# Side-chain preferences of a nanobody against an actinomycete acyl carrier protein

Target, an acyl carrier protein from Actinomycetes: MSADRPDSGVDLIADILADLLDLESEQVTADTPLTAIDGWDSVNALRVLVYLERSSGASVDYERFTAATTVADLAALVAPVPANEGPVR

Starting nanobody (VHH): EVQLVESGGGVVQPGGSLRLSCAASGFLLEDGRMYWYRQAAGIERELIASIRPLGGTNYVDSVKGRFTISRDNSENTMYLQMNSLRAEDTGLYYCARREIIAVGGYRKIDYWGQGTLVTVSS

Predicted structure:
Amino acid sequence: MSADRPDSGVDLIADILADLLDLESEQVTADTPLTAIDGWDSVNALRVLVYLERSSGASVDYERFTAATTVADLAALVAPVPANEGPVR
Amino acid sequence: EVQLVESGGGVVQPGGSLRLSCAASGFLLEDGRMYWYRQAAGIERELIASIRPLGGTNYVDSVKGRFTISRDNSENTMYLQMNSLRAEDTGLYYCARREIIAVGGYRKIDYWGQGTLVTVSS
């Protein structure tokens, strides 16, 4: 068991952040505070949101996005539903 | 359809200058990080410069101070201004874009142009 197993959500967020902001994806962990990231501001947060919706093909809960404080919080916005997704009728 | 087309390569003497262009279609350059790579004969493709949406740039040490990456968002075109060219700068120059995909699983897709040849010789 490892908290650092490849979590596609955290890795996805790290790559998006590295693509848009002045950092490398290897410098990012789940616990990284967003405000510790150079260049994180309201304009760049919106760029991240748009990029995230583009990458995931789905709209992101804006209230949860604006409440996010860590990379893990962002990863949770696009985490796949649990393996036991509700019944599909 | 995503396409990248480089142009502006040619033959120049050492100390000369060239400006390369990378015209993009099918996506906006300003929505993600863009890269210039080069490849000399017998060598792996080498990253030389990048530019981010807000204009932040990175360069490898061998080109710092001589090369400048820039972007014209209205023309959806990226540039590489190459000054003080040296024989070691000879090679095929590519622009590139990496897309980060989550639909159908997390993965990355690289898009490349065909390249433009730069020859620095006396």
């Amino acid at each position: 068991m490892s908290a650092d197993r490849p979590d596609s959500g955290v890795d996805l967020i790290a790559d998006i952040l590295a693509d848009l902001l002045d950092l490398e994806s290897e410098q990012v962990t789940a616990d990284t505070p967003l405000t510790a990231i150079d260049g994180w501001d309201s304009v760049n947060a919106l760029r991240v949101l748009v990029y995230l919706e583009r990458s995931s093909g789905a709209s992101v809960d804006y209230e949860r996005f604006t409440a996010a404080t860590t990379v893990a919080d962002l990863a949770a916005l696009v985490a796949p539903v649990p393996a036991n997704e509700g019944p599909v009728r | 359809e995503v396409q990248l087309v480089e142009s502006g390569g040619g033959v120049v003497q050492p100390g000369g200058s060239l400006r390369l262009s990378c015209a993009a279609s099918g996506f906006l350059l300003e929505d993600g990080r863009m890269y210039w790579y080069r490849q000399a004969a017998g060598i792996e493709r080498e990253l030389i410069a990048s530019i981010r949406p807000l204009g932040g740039t990175n360069y490898v040490d061998s080109v710092k101070g001589r090369f400048t990456i820039s972007r014209d968002n209205s023309e959806n075109t990226m540039y590489l201004q190459m000054n003080s060219l040296r024989a070691e700068d000879t090679g095929l120059y590519y622009c590139a874009r990496r897309e980060i995909i989550a639909v159908g699983g997390y993965r990355k897709i690289d898009y490349w142009g065909q390249g433009t040849l730069v020859t620095v010789s006396s």

The site comprised an acidic target helix bearing Asp11, Asp15 and Asp19 among nonpolar residues, the following loop from Leu21 to Glu24, and a helical stretch from Asn44 to Ser56. At the start, the nanobody's first binding loop, CDR1, reached target Asp19 and Arg54, CDR2 lay against the target loop, and CDR3 spanned the helices. Residues are numbered sequentially along each chain, not by an antibody scheme.

All structures and binding outcomes were computational predictions, with no experimental measurement. A script chose each mutation and applied it to the best design so far, called the baseline.

## The CDR loops against the helical face

The R33M variant, in CDR1, was expected to be a much weaker binder than the starting design, which remained the baseline. Binder Arg33 had rested against target Asp19; with methionine, the nanobody could not be placed reliably. Methionine is long but uncharged, so the result suggested that this acidic surface favored a positive side chain.

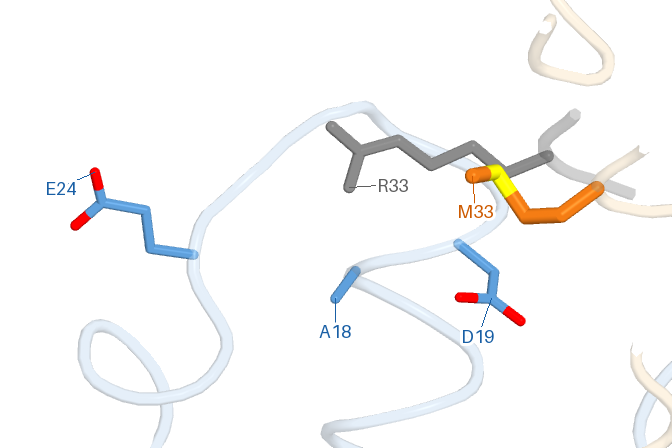
R33M near target Ala18, Asp19 and Glu24, with the old side chain in gray, the new one in orange and target residues in blue. Here and below, any dashes link polar atoms that lie close in one sampled model; the text goes by what most predictions agree on, which may be fewer bonds.

In CDR3, I100L gave what was expected to be a stronger binder, and it became the baseline. Binder Ile100 had packed against target Asp15, Ile16, Asp19 and Tyr51, its backbone hydrogen-bonding to Ser55. Leucine kept all but the Asp19 contact and added a backbone hydrogen bond to Tyr51. Elsewhere, binder Arg33 gained a salt bridge to target Asp19, while binder Asp31 lost its bridge to target Arg54 and binder Arg52 left target Leu21. Leucine branches farther from the backbone than isoleucine, which may have eased its fit between the helices.

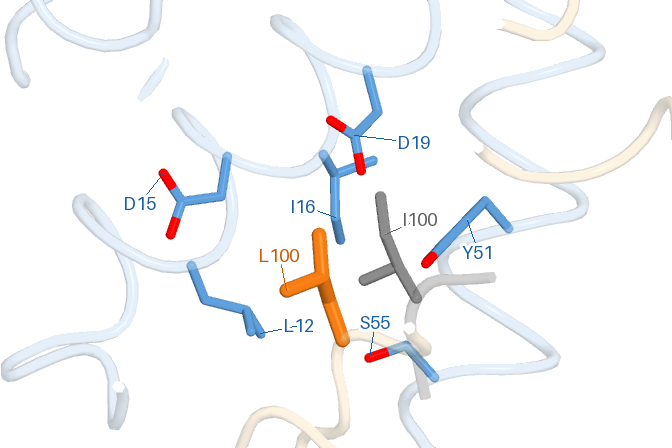
I100L among target Leu12, Asp15, Ile16, Asp19, Tyr51 and Ser55.

Adding L54V in CDR2 was expected to make a stronger binder, so I100L+L54V was carried forward as the baseline. Binder Leu54 had touched target Leu20, Leu21 and Arg47, and the shorter valine kept only the leucines. Binder Arg52 regained its packing and hydrogen bond with target Leu21 and also reached Leu20, although CDR3 lost some backbone hydrogen bonds. A smaller nonpolar side chain may have let CDR2 settle more closely onto the target loop.

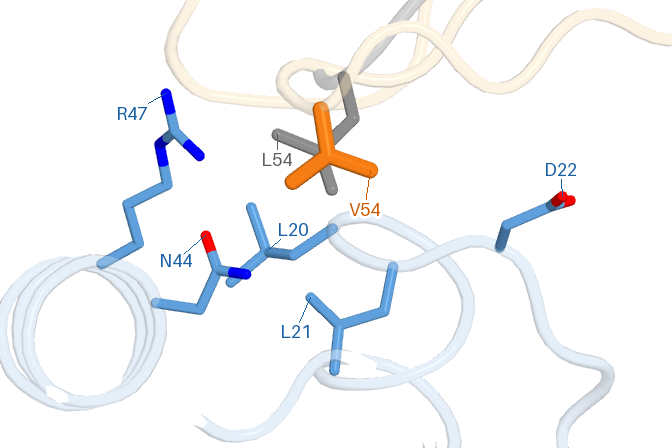
L54V beside target Leu20, Leu21, Asp22, Asn44 and Arg47.

The reversion L100I was expected to be a weaker binder than this baseline, and leucine was retained. Either side chain packed against target Leu12, Asp15, Ile16 and Tyr51, and the isoleucine variant even added backbone hydrogen bonds to Tyr51 and Ser55. The contacts therefore did not explain the preference for leucine, but it held with either residue at binder position 54.

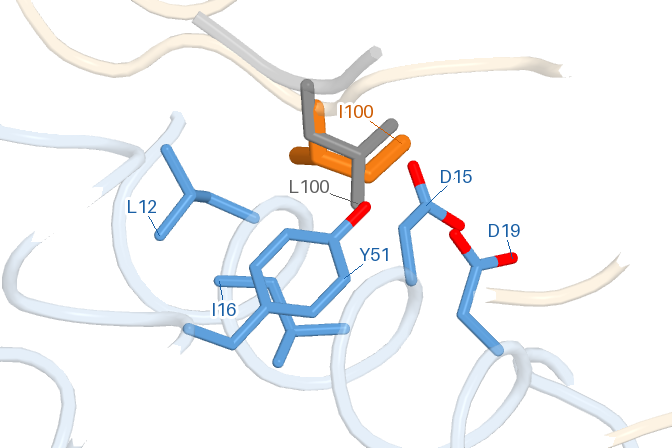
L100I among target Leu12, Asp15, Ile16, Asp19 and Tyr51.

## Around target Arg54 and Ser55

With I101L in CDR3, the nanobody was expected to be a far weaker binder, and the mutation was dropped. Binder Ile101 had only grazed target Ser55, yet the leucine variant had no dependable docked position. So slight a contact could hardly account for this; isoleucine's branching near the backbone may instead have helped shape the loop. The substitution favored at position 100 did not transfer to its neighbor.

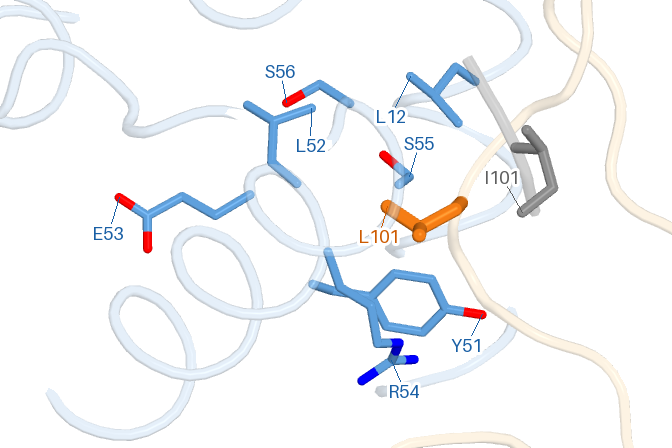
I101L overlaid on the baseline pose, near target Leu12 and Tyr51 through Ser56.

Shortening a CDR3 acid through E99D was also expected to give a much weaker binder, and the baseline stood. Binder Glu99 had formed a salt bridge with target Arg54, whereas aspartate made no consistent contact with the target. Because the charge was unchanged, the likely cause was the shorter reach of the carboxylate.

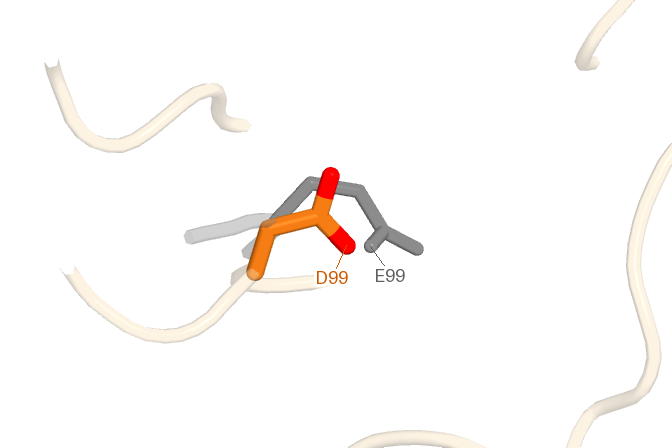
E99D with the earlier binder overlaid on the new pose and no target residue near enough to be drawn.

The CDR1 variant D31Q was expected to be a weaker binder and was not kept. Binder Asp31 had hydrogen-bonded through its backbone to target Arg54. Glutamine preserved that bond and added packing against the same arginine, with further contacts appearing elsewhere. These gains did not explain the decline, although removing a negative charge near Arg54 may have contributed.

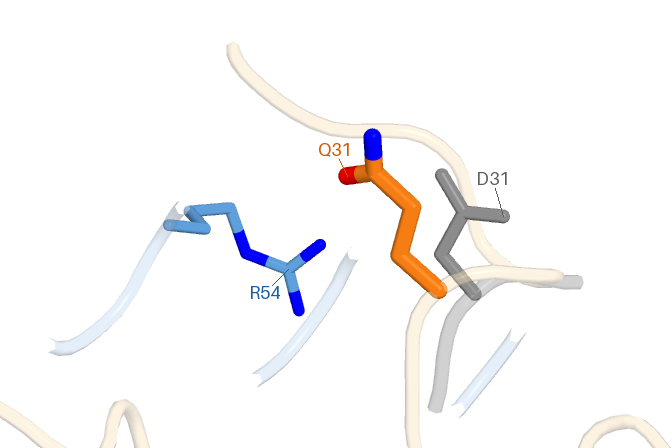
D31Q next to target Arg54.

## The acidic helix and its adjoining loop

A much weaker binder was expected from R33N, so arginine stayed. Like binder Arg33, asparagine lay against target Asp19, and it added a hydrogen bond between their backbones. Methionine and asparagine differ greatly in polarity, but both lack arginine's charge. Together they suggested that attraction to the acidic surface mattered, even though Arg33 formed no salt bridge in this baseline.

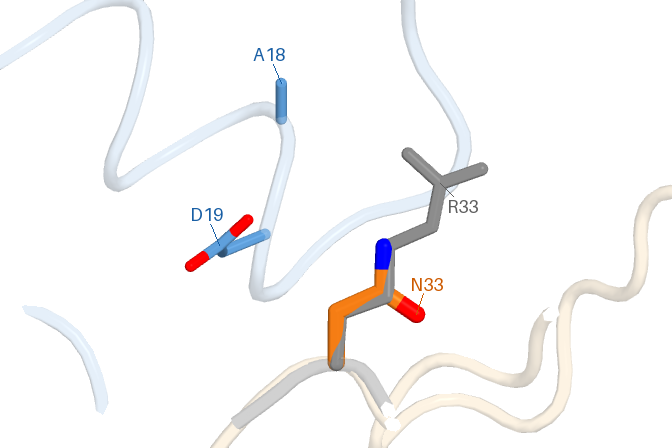
R33N beside target Ala18 and Asp19.

Y106M, in CDR3, was expected to produce a far weaker binder and was set aside. Binder Tyr106 had covered target Asp11 and Leu12 while hydrogen-bonding to Asp15; the methionine variant yielded no trustworthy complex. Tyrosine offers a flat ring and a hydroxyl donor, a combination that probably suited this partly nonpolar, partly acidic patch. Methionine supplies neither.

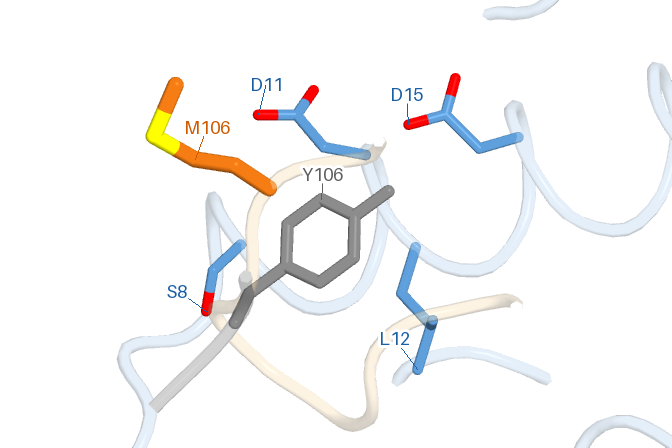
Y106M overlaid on the baseline pose, with target Ser8, Asp11, Leu12 and Asp15.

In CDR2, the R52N variant was expected to be a much weaker binder, leaving the baseline unchanged. Binder Arg52 had hydrogen-bonded to the backbone of target Ala18, Leu21 and Leu23, packed along Asp19 to Asp22, and formed salt bridges with Asp22 and Glu24. Asparagine offered only a hydrogen bond to Asp22. The nanobody shifted, and its Val54 lost target Leu20 and Leu21. Arginine's long, positive side chain appeared well matched to the exposed carbonyls and acids at the end of the helix.

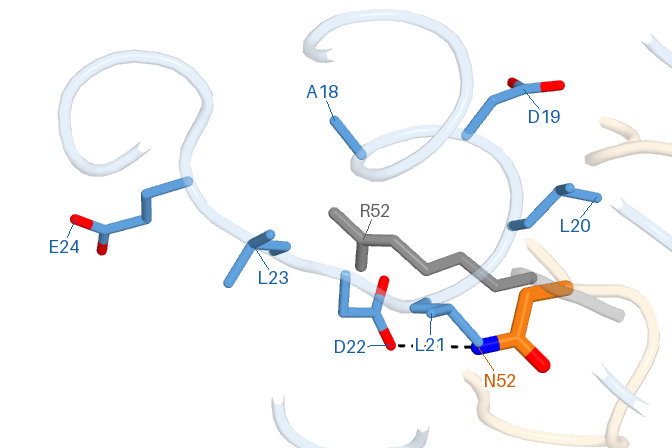
R52N along the target segment from Ala18 to Glu24.

At the next position, P53L was expected to make a far weaker binder and was discarded. Binder Pro53 had contacted target Leu20 and Arg47, but leucine retained only Arg47, and binder Val54 also lost Leu20. Proline restricts the backbone and may have held the CDR2 turn against this nonpolar spot.

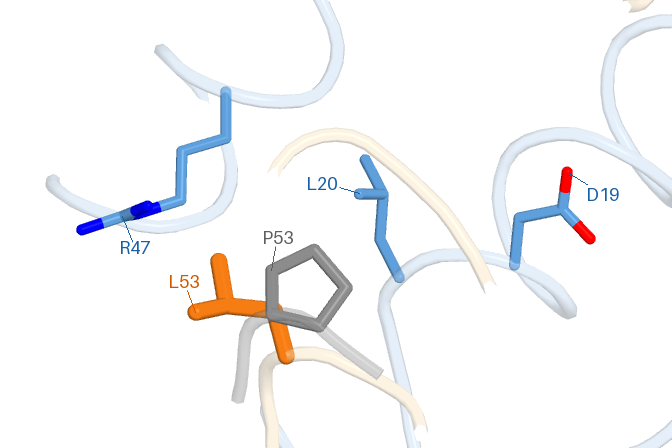
P53L near target Asp19, Leu20 and Arg47.

## The CDR3 tip and the neighboring loops

The I101W variant was expected to be a much weaker binder, and isoleucine remained. Where binder Ile101 had brushed target Ser55, tryptophan left the arrangement of the complex uncertain. Neither an isomer nor a large aromatic residue was tolerated here, consistent with a need for isoleucine's particular shape within CDR3.

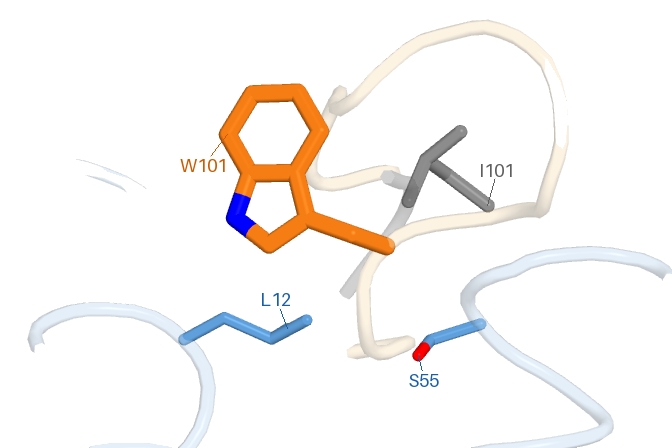
I101W overlaid on the baseline pose, near target Leu12 and Ser55.

Back in CDR2, R52S was expected to yield a far weaker binder and was rejected. Like asparagine, serine reduced the network of binder Arg52 to a hydrogen bond with target Asp22, and binder Val54 lost target Leu21. A new salt bridge from binder Arg33 to target Asp22 appeared in both variants without rescuing either. Short polar residues apparently could not replace arginine's reach and charge.

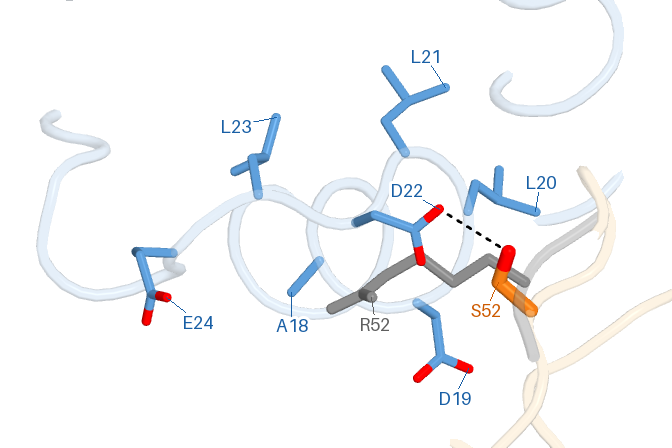
R52S along target Ala18 to Glu24.

With G32N in CDR1, a much weaker binder was expected, so glycine was kept. Binder Gly32 had made only glancing contact with target Asp19, Leu20 and Tyr51, and the asparagine variant could not be docked with confidence. There may have been no room for a side chain, or the loop may have needed glycine's backbone freedom.

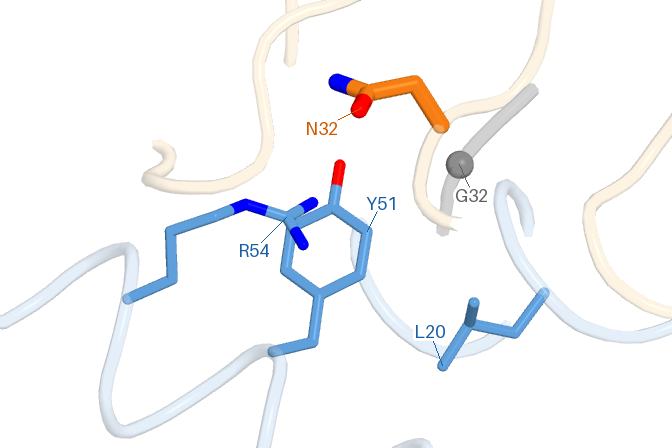
G32N overlaid on the baseline pose, with target Leu20, Tyr51 and Arg54.

At the CDR3 tip, the A102V variant was expected to be a far weaker binder and was not adopted. The backbone of binder Ala102 had hydrogen-bonded to that of target Ser55; with valine, no reliable binding geometry emerged. Such a bond requires a close approach, which the branched side chain may have obstructed.

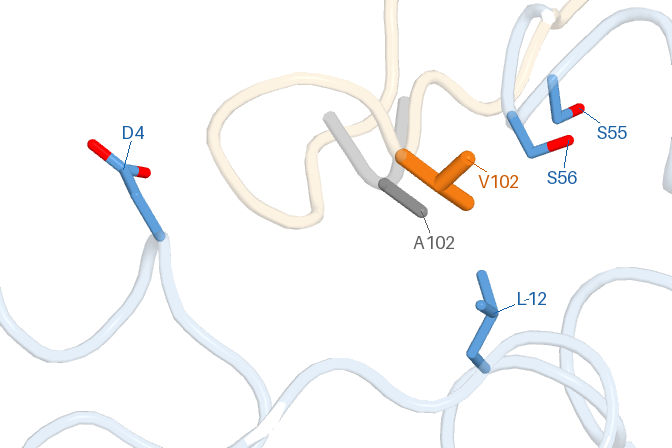
A102V near target Asp4, Leu12, Ser55 and Ser56.

E99A was expected to leave the nanobody a much weaker binder, and glutamate was retained. Alanine removed the carboxylate that had paired binder Glu99 with target Arg54, and the modelled complex became uncertain. Taken with E99D, this suggested that the position needed both a negative charge and the length to deliver it.

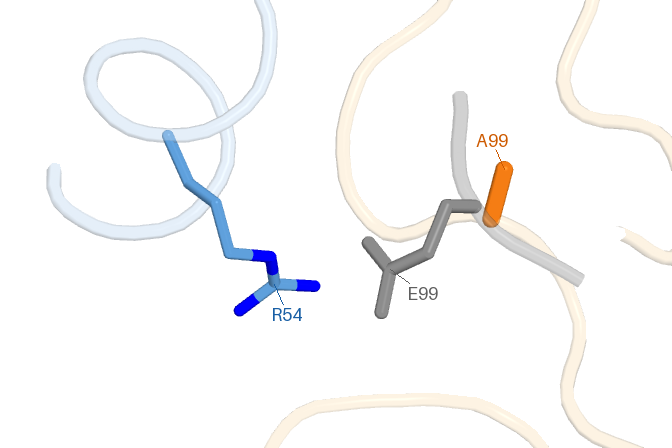
E99A overlaid on the baseline pose, beside target Arg54.

## The interface as a whole

The best design was I100L+L54V. It was expected to be a much stronger binder than the starting nanobody, and its interface was predicted with confidence.

Final nanobody: EVQLVESGGGVVQPGGSLRLSCAASGFLLEDGRMYWYRQAAGIERELIASIRPVGGTNYVDSVKGRFTISRDNSENTMYLQMNSLRAEDTGLYYCARRELIAVGGYRKIDYWGQGTLVTVSS

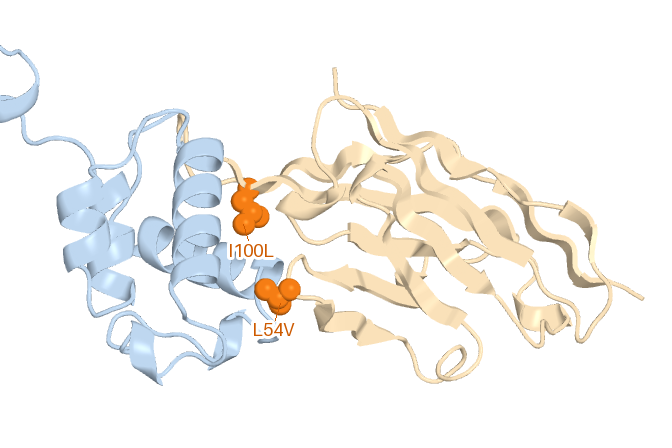
The final complex, with the target in pale blue, the binder in pale orange and the I100L+L54V side chains as orange spheres.

The predictions favored a binder that matched the target's separate charged regions. On the acidic side, this meant arginine at binder position 52 to engage the target loop, arginine at 33 beside target Asp19, and tyrosine at 106 against target Asp11, Leu12 and Asp15. Binder Lys108 also paired with Asp15 but was never varied. Near target Arg54, the preferred binder residues were glutamate at 99 and aspartate at 31. Binder Arg97 placed a like charge close to Arg54, and its effect went untested.

For nonpolar packing, the predictions favored binder Leu100 between the helices, Pro53 against target Leu20, and the compact Val54 over target Leu20 and Leu21. They disfavored neutralizing or shortening the charged residues tested, enlarging binder Gly32 or Ala102, and replacing Ile101 despite its minimal contact. Additional backbone hydrogen bonds were a poor guide to predicted binding, which appeared to depend more on side-chain charge, reach and shape.